# Antibody Fv designs against a biotin carboxyl carrier protein

The target is the biotin carboxyl carrier protein subunit of acetyl-CoA carboxylase from Flavobacteriaceae.

Target sequence (residues cited without a prefix): MVNGNNYSVNIQTELDKLINQLGFSLNTAKQVNSIKAPMPGLILDILVTVGQEVTENDNLLILEAMKMENNLSSPRSGIIKSINVAKGATVDKGLVLIEFE

Starting Fv (heavy chain H: and light chain L:, each numbered sequentially): VH: QVQLVESGAEVKKPGSSVKVSCKASGGDLSDDDISWVRQAPGQGPEWMGGILPDWNSIKYAPKFQGRVTITADDFAGTVYMELSSLRSEDTAMYYCAKAVWLEGSKLKFVWGKGTTVTVSS VL: QSVLTQPPSVSAAPGQKVTISCSGSSSNIEYGSVSWYQQLPGTAPKLLIYDDDQRDSGIPDRFSGSKSGTSATLGITGLQTGDEADYYCGTAHFDGVFVLVFGGGTKLTVL

Folding the sequences together gives this model.
């Protein structure tokens, strides 16, 4: 009665607090089907090809912005369905760069 | 020009939580890059965290890890910051700020008017 | 803990020029976007300069910003007694989101 139910609820609550304390993003549940430019810039390099399998944090492109080369890393695992930009393209924020299957 | 408005001032007890909203006058913030900044009395501004919706990416400053949650509500067009386990040291002005890219790829942050959260025992 | 270092105070006479420095790192100043804010007593911070050297709307041209390497500078010429305020540098850099960092502030006294 008191012991079983209360302990289960408390254990789940403490796990939720630990996850927040470790800095995990609650919005990382991944329904990201496309990679958009996070800012305006120049595509310096494309590090993947169509059909390639990637995992979270794999580098996908290099975007020159804010006076530096920014490695744009994958927010998820998946297979590259399309690459909608070429090396040397100027992009605006929000342009779809890569789509996943 | 977009104006950002935080929800009204709040007085809270220690140990409770506060949830502050940020809305654009005549607009929708759910797809915008938003940061939350606070300024306690006698202190400089302090970044709490930010959201980049295009990448479903959220990051928090280490000082606030575990107590702060930033969310965006697509239907309401509103961004929220919730700070839990409040202490007297959390008494401050709280601001949302929106990243805006101007002509020539120039980056500017537009700040809201700010709202006071007072934590009083 | 401020990651950006500013002198705690500066002073100059009316009509003079003053500069306020902001020292940081490659990740926040050199490869970031620098802003400067004025905070008059009892008010919210007011944006003066964004994107290193761009004056915000309505800011007189006696306020200027510059950046070299890991240092940024706010310049104020033709000092007026109304310029007496706290001045903050701030940076925005990209690391999955835009991360903002602020200096500890500089109190300007106009004597």
């Amino acid at each position: 009665m008191v012991n079983g139910n209360n302990y289960s609820v408390n254990i789940q609550t403490e796990l939720d607090k630990l996850i927040n304390q470790l800095g995990f993003s609650l919005n990382t549940a991944k329904q990201v089907n496309s990679i958009k430019a996070p800012m305006p810039g120049l595509i310096l390099d494309i590090l993947v090809t169509v059909g390639q399998e990637v995992t979270e944090n794999d580098n996908l492109l290099i975007l020159e912005a804010m006076k530096m080369e920014n490695n744009l890393s994958s927010p998820r695992s998946g297979i590259i369905k399309s690459i909608n930009v070429a090396k040397g393209a100027t992009v605006d924020k929000g342009l779809v760069l890569i789509e996943f299957e | 020009q977009v104006q950002l408005v935080e929800s009204g001032a709040e007085v809270k007890k220690p140990g409770s939580s506060v949830k502050v909203s940020c809305k654009a006058s005549g607009g929708d913030l759910s797809d915008d890059d938003i940061s939350w900044v606070r300024q306690a009395p006698g202190q400089g501004p302090e970044w709490m965290g930010g959201i980049l919706p295009d990448w479903n990416s959220i990051k928090y400053a280490p000082k606030f890890q575990g107590r702060v949650t930033i969310t965006a509500d697509d239907f309401a067009g509103t961004v929220y910051m919730e700070l839990s386990s409040l202490r007297s040291e959390d008494t401050a002005m709280y601001y949302c700020a929106k990243a805006v890219w101007l002509e020539g790829s120039k980056l500017k942050f537009v700040w809201g008017k700010g709202t006071t959260v007072t934590v009083s025992s | 803990q401020s990651v950006l270092t500013q002198p705690p105070s500066v002073s100059a006479a009316p009509g003079q020029k003053v500069t306020i420095s902001c020292s940081g790192s490659s990740s926040n100043i050199e490869y970031g976007s620098v802003s400067w804010y004025q905070q008059l007593p009892g008010t919210a911070p007011k944006l003066l300069i964004y994107d290193d050297d761009q004056r915000d709307s309505g800011i007189p041209d006696r306020f200027s910003g510059s950046k070299s390497g890991t240092s940024a500078t706010l310049g104020i010429t033709g000092l007026q007694t109304g310029d007496e305020a706290d001045y903050y540098c701030g940076t925005a850099h990209f690391d999955g989101v835009f991360v903002l960092v602020f200096g500890g502030g500089t109190k300007l006294t106009v004597l």

All structures and effects on binding are a model's predictions, presumably reasonable guesses but not measurements.

## Design 1

Q: L:S33 in CDR-L1 grazes target M66, and L:F94 in CDR-L3 rests on P38 and M39. Is the predicted effect of L:S33L + L:F94I on affinity positive, negative, or null?

A: Negative. L:L33 packs against M66, but L:I94 keeps only M39. Despite some new heavy-chain contacts, L:F98 loses M39 and H:S105 loses P40. Removing the aromatic ring may weaken this hydrophobic patch, though either replacement could be responsible.

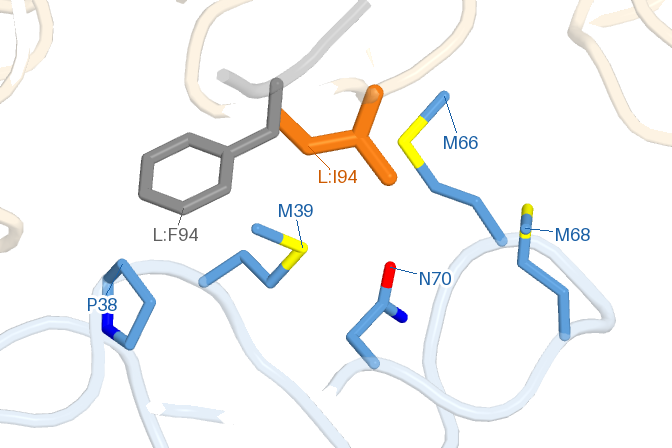
L:F94I near target P38, M39 and M66, with the old side chain gray, the new one orange and target residues blue. Dashes in these pictures mark polar contacts in a single prediction; some don't hold up in repeat predictions, and the text doesn't count them.

## Design 2

Q: H:D33 in CDR-H1 forms a salt bridge with target K93. If we introduce H:D33H, should we expect the binder to improve?

A: No, expect no meaningful change. Histidine makes no lasting contact, and H:D54 also lets go of K93. In the shifted pose, however, H:D32 pairs with that lysine, so a neighboring acid may compensate.

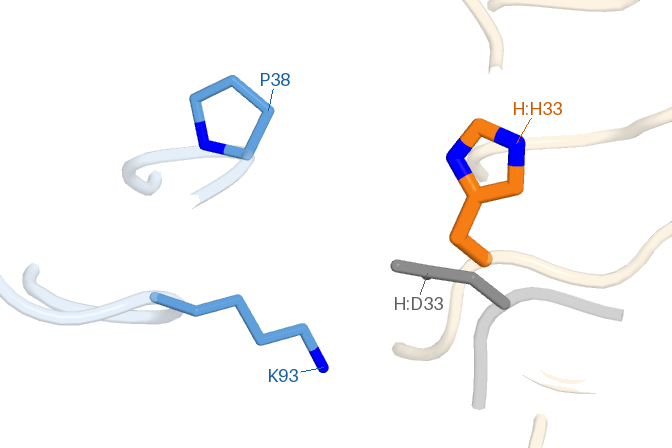
H:D33H with target P38 and K93.

## Design 3

Q: H:L107 in CDR-H3 only brushes target M66. Is the H:L107Q variant predicted to bind more tightly than the parent sequence?

A: No, about as tightly. Glutamine brushes M66 too, and the bridge from H:D54 to K93 disappears. The leucine probably buries too little surface in this pose for a polar substitute to matter.

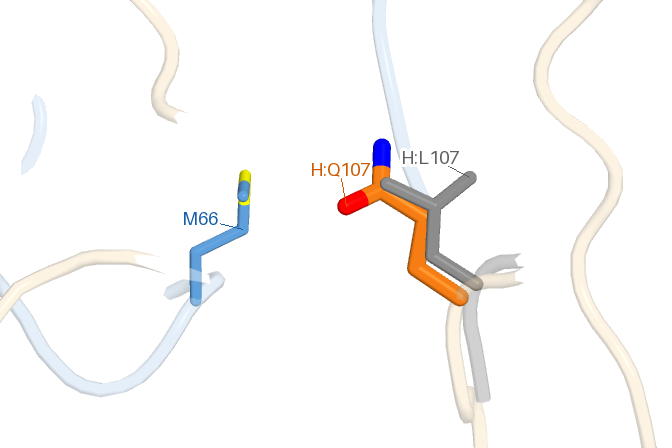
H:L107Q beside target M66.

## Design 4

Q: L:F94 lies against target P38 and M39. Is the computed effect of L:F94I alone positive, negative, or null?

A: Negative. The pose moves, isoleucine holds M39 without P38, and L:F98 again comes off M39. This replacement is enough to cause a decline like that of design 1. A broad ring probably covers the proline and methionine better than a short, branched side chain.

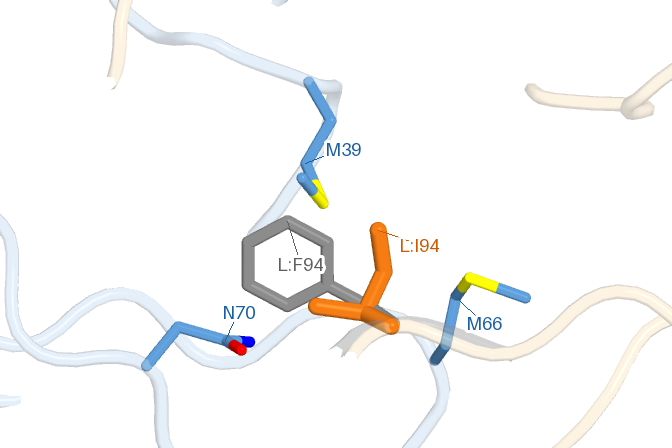
L:F94I near target M39, M66 and N70, with the old binder laid onto the new pose.

## Design 5

Q: H:L107 sits at the edge of target M66. Should we expect H:L107I to improve the binder?

A: No, expect no meaningful change. Isoleucine has no stable target contact, and a new salt bridge from H:D74 to K30 brings no evident benefit. As in design 3, the position seems peripheral in this pose.

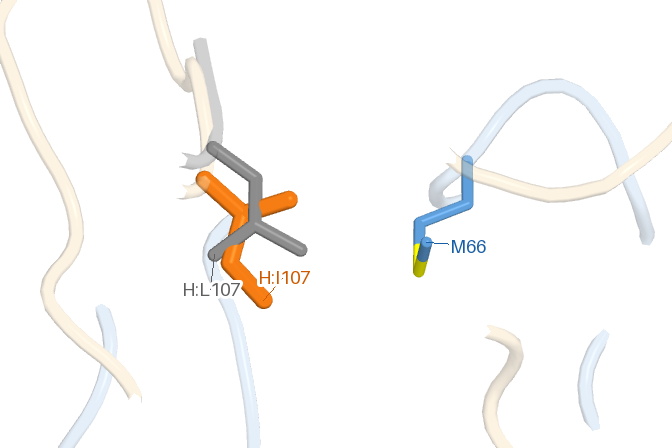
H:L107I with target M66.

## Design 6

Q: H:I58 in CDR-H2 makes glancing contact with target S25. Does the H:I58L variant bind more tightly than the parent sequence in the model?

A: No, just as tightly. Leucine loses even that contact, which presumably contributes little.

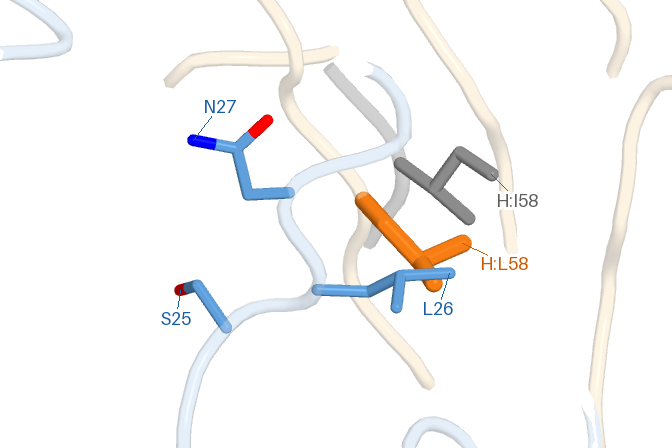
H:I58L near target S25, L26 and N27.

## Design 7

Q: H:D33 pairs with target K93, while L:A92 in CDR-L3 grazes M66. Is the predicted effect of H:D33E + L:A92I positive, negative, or null?

A: Null. Glutamate keeps the salt bridge, and the larger L:I92 still only grazes M66. As the pose shifts, H:D54 releases K36 and K93 while H:W55 settles against K36. The contacts appear to be redistributed without net gain.

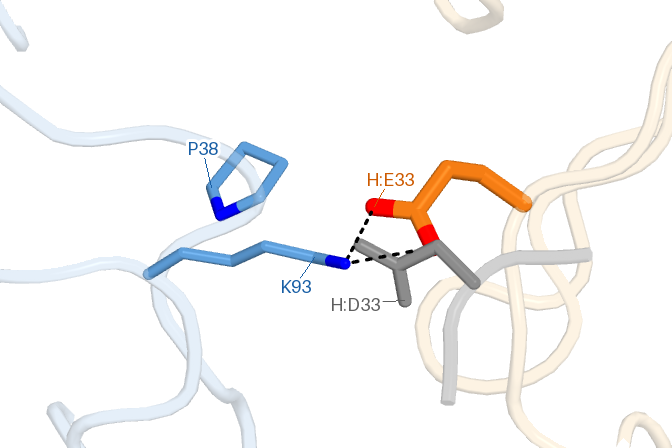
H:D33E with target P38 and K93.

## Design 8

Q: H:W55 in CDR-H2 packs against target I35, P38, L72 and S73 and hydrogen-bonds to the K36 backbone. H:W101 in CDR-H3 covers M39, P40, M66 and K93, and L:F94 meets P38 and M39. If we introduce H:W55S + H:W101F + L:F94I, should we expect improvement?

A: No, expect a large decline. The pose changes, H:S55 retains only a faint contact with P38, H:F101 misses M66, and L:I94 misses P38. The drop exceeds that of L:F94I alone, suggesting that at least one tryptophan supplies important hydrophobic surface.

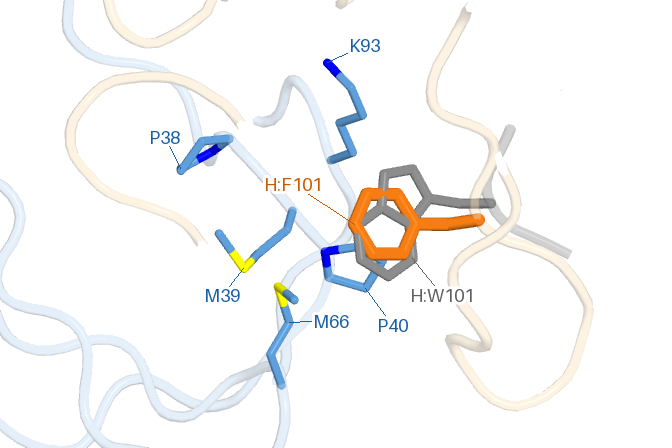
H:W101F among target P38, M39, P40, M66 and K93.

## Design 9

Q: H:D33 bridges to target K93, H:N56 in CDR-H2 skims N27 and V32, and L:G32 in CDR-L1 skims M66. Is the H:D33E + H:N56L + L:G32R variant predicted to bind more tightly than the parent sequence?

A: Yes, more tightly, and it becomes the parent sequence. H:E33 keeps the bridge, H:L56 packs along K30, Q31 and V32, and L:R32 takes over M68 from L:Y31. In the shifted pose, H:L107 packs against M66, and L:D51 gains a salt bridge and a backbone hydrogen bond with target K67. Added packing by both chains plausibly helps, but no replacement can be credited individually.

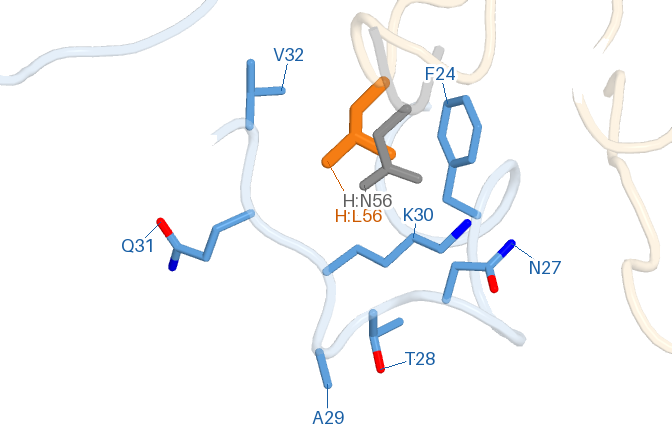
H:N56L beside target N27, K30, Q31 and V32.

## Design 10

Q: In CDR-H2, H:I51 now packs against target F24, and H:L52 brushes F24 and P38. L:H93 in CDR-L3 rests on M68. Is the computed effect of H:I51F + H:L52W + L:H93D positive, negative, or null?

A: Strongly negative. H:F51 moves to N27, H:W52 presses on P38, and L:D93 only grazes M66 and M68. The pose shifts, separating H:E33 from K93, H:W55 from P75 and H:L56 from Q31. The large rings may crowd the loop, and aspartate may be a poor neighbor for methionine.

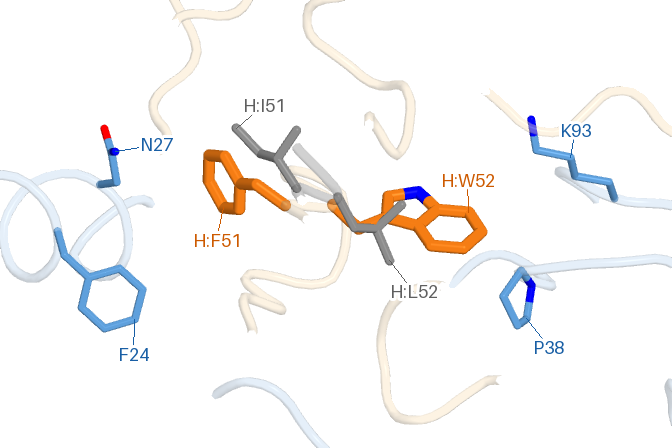
H:L52W + H:I51F near target F24, N27, P38 and K93.

## Design 11

Q: H:L107 now packs against target M66. If we introduce H:L107I into this parent sequence, should we expect improvement?

A: Yes, improvement is expected, and the replacement is carried forward. Isoleucine keeps M66, while nearby H:S105 gains packing on A65 and hydrogen bonds to the P40 and M66 backbones. Branching close to the backbone may help seat CDR-H3 once this position is engaged. The same replacement is neutral in design 5, so its value depends on context.

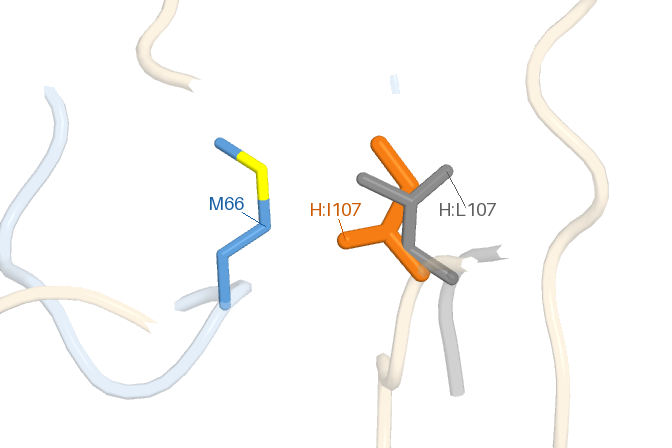
H:L107I against target M66.

## Design 12

Q: H:D54 in CDR-H2 leans on target K36, and H:L56 lies along K30, Q31 and V32. Is the H:D54E + H:L56F variant predicted to bind more tightly than the parent sequence?

A: No, less tightly. H:E54 trades K36 for a salt bridge with K93, H:F56 retains only V32, and H:W55 leaves P75 as the pose moves. The new charge pair apparently cannot repay the lost packing.

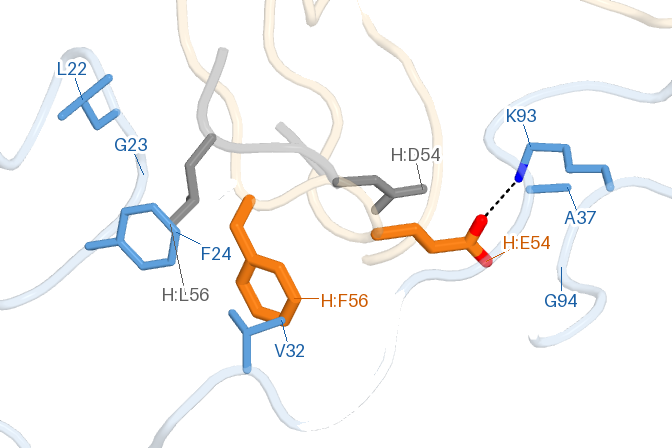
H:L56F + H:D54E near target F24, V32, A37 and K93.

## Design 13

Q: H:E33 now has no persistent target contact. H:S105 in CDR-H3 packs against target A65 and hydrogen-bonds to the backbones of P40, G41 and M66. Is the predicted effect of H:E33D + H:S105W positive, negative, or null?

A: Positive, and this becomes the parent sequence. H:W105 spreads across P40, G41, L42, A65 and T90 while preserving the backbone-to-backbone bond with M66. The restored H:D33 bridges to K93, as does H:D54. The indole probably covers surface that serine leaves exposed, although the salt bridges may share the credit.

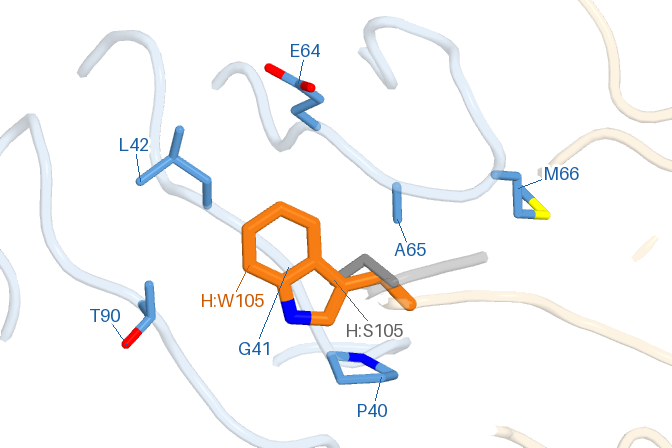
H:S105W with target P40, G41, L42, A65, M66 and T90.

## Design 14

Q: H:D33 pairs with target K93, H:L52 brushes P38, and L:Y31 in CDR-L1 brushes target K67 and M68. Should we expect H:D33Q + H:L52A + L:Y31G to improve the binder?

A: No, expect no meaningful change. In a shifted pose, H:Q33 packs against K93 and hydrogen-bonds to the P38 backbone, perhaps replacing the salt bridge's contribution. H:A52 loses contact and L:G31 only skims M68, but both replace side chains that seem marginal here.

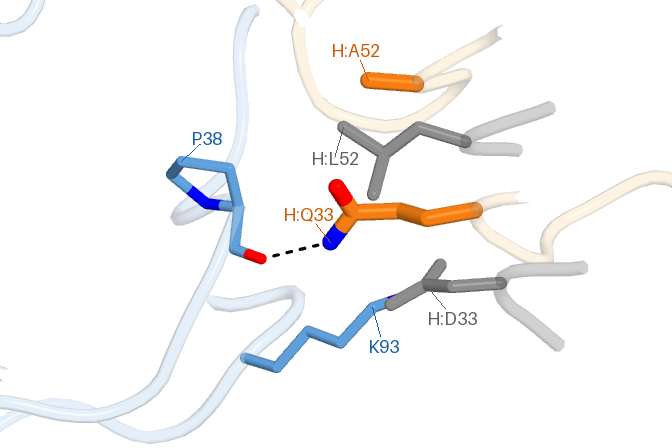
H:D33Q + H:L52A with target P38 and K93.

## Design 15

Q: H:D33 bridges to target K93, and H:W101 spans M39, P40, M66 and K93. Does the H:D33E + H:W101I variant bind more tightly than the parent sequence in the model?

A: No, less tightly. H:I101 reaches only P40, and H:E33 makes no lasting contact. K93 also loses H:D54 and lies near the like-charged H:K98, while H:W105 loses L42. Since H:33 tolerates several residues in earlier designs, the missing tryptophan is the likelier cause, though it is not tested alone.

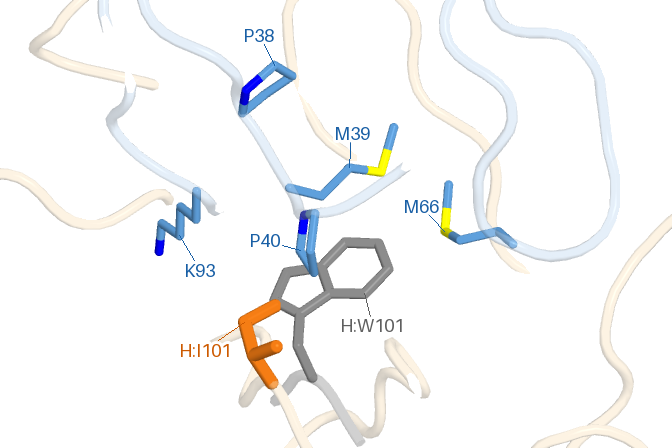
H:W101I among target P38, M39, P40, M66 and K93.

## Design 16

Q: H:D54 packs against target K36 and pairs with K93, H:L56 covers K30, Q31 and V32, and L:F98 in CDR-L3 meets M39 and M66. Is the predicted effect of H:D54S + H:L56G + L:F98T positive, negative, or null?

A: Strongly negative. H:S54 keeps K36 but cannot form a salt bridge, H:G56 merely skims V32 and P75, and L:T98 loses both methionines. The pose shifts, and H:D33 releases K93. Shrinking side chains at separate patches probably removes too much packing at once.

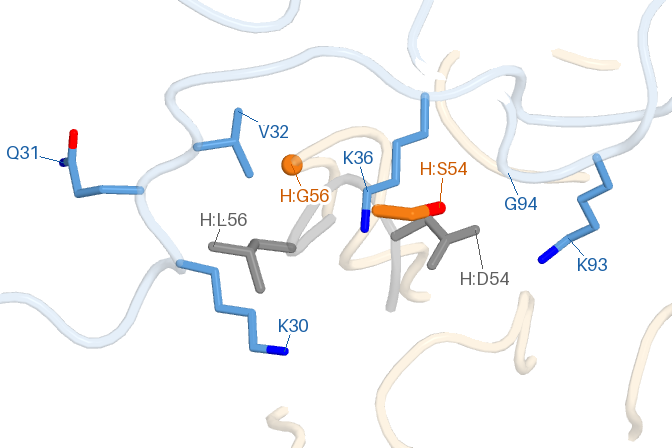
H:D54S + H:L56G near target K30, Q31, V32, K36 and K93.

## Design 17

Q: L:S33 packs against target M66, L:D52 in CDR-L2 forms a salt bridge with target K67, and L:F94 covers P38, M39 and L72. If we introduce L:S33N + L:D52R + L:F94Y, should we expect improvement?

A: No, expect no meaningful change. The pose moves, L:N33 loosens from M66, and L:R52 puts a positive charge near target K67. L:Y94, however, keeps the ring's contacts and adds N70. That may offset the losses, or the lost contacts may matter little.

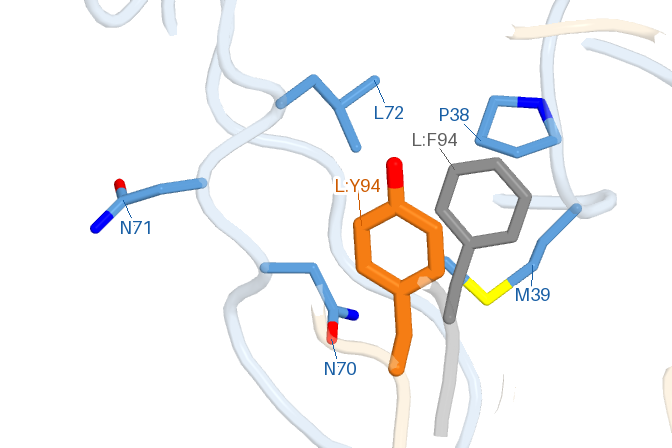
L:F94Y with target P38, M39, N70 and L72.

## Design 18

Q: H:L52 makes only light contact with target P38. Is the H:L52F variant predicted to bind more tightly than the parent sequence?

A: No, less tightly. Phenylalanine packs against P38 and K93, but H:D54 loses K36 and K93, and H:W55 loses P75, which H:L56 picks up. The ring probably displaces its neighbors, consistent with the decline that accompanies tryptophan here and the tolerance of alanine in design 14.

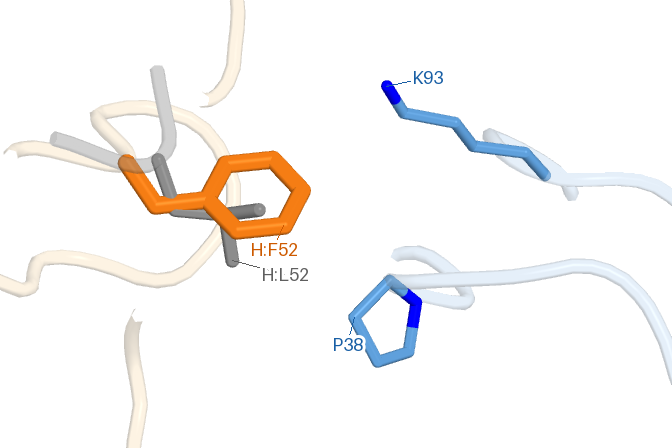
H:L52F with target P38 and K93.

## The final design and what the target wants

Design 13 is the best overall, with a confidently modelled interface and much stronger predicted binding than the start. It carries H:N56L + H:S105W + H:L107I + L:G32R, with H:33 back to aspartate.

Final sequence: VH: QVQLVESGAEVKKPGSSVKVSCKASGGDLSDDDISWVRQAPGQGPEWMGGILPDWLSIKYAPKFQGRVTITADDFAGTVYMELSSLRSEDTAMYYCAKAVWLEGWKIKFVWGKGTTVTVSS VL: QSVLTQPPSVSAAPGQKVTISCSGSSSNIEYRSVSWYQQLPGTAPKLLIYDDDQRDSGIPDRFSGSKSGTSATLGITGLQTGDEADYYCGTAHFDGVFVLVFGGGTKLTVL

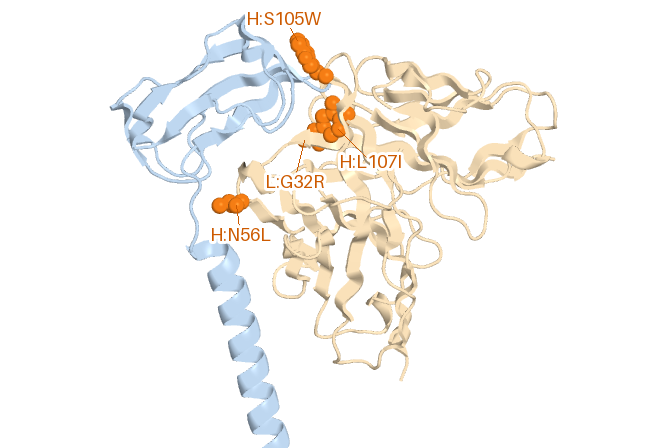
The whole final complex, with the target pale blue, the binder pale orange and side chains that differ from the start as orange spheres.

The predictions favor broad aromatic coverage of target P38, M39, P40 and M66. Tryptophans at H:55 and H:101, an aromatic ring at L:94 and phenylalanine at L:98 carry this core, and H:W105 extends it toward L42, A65 and T90. Only the preference at L:94 is tested alone.

Around the core, they favor isoleucine at H:107 once it engages M66, leucine at H:56 along K30 to V32, and L:R32 and L:H93 against M68. Aspartates at H:33 and H:54 suit target K93, and those at L:51 and L:52 suit target K67, but individual salt bridges appear negotiable.

The predictions argue against shrinking the core aromatics, placing a bulky ring at H:52, or gaining a contact at the expense of the packing made by H:54 to H:56.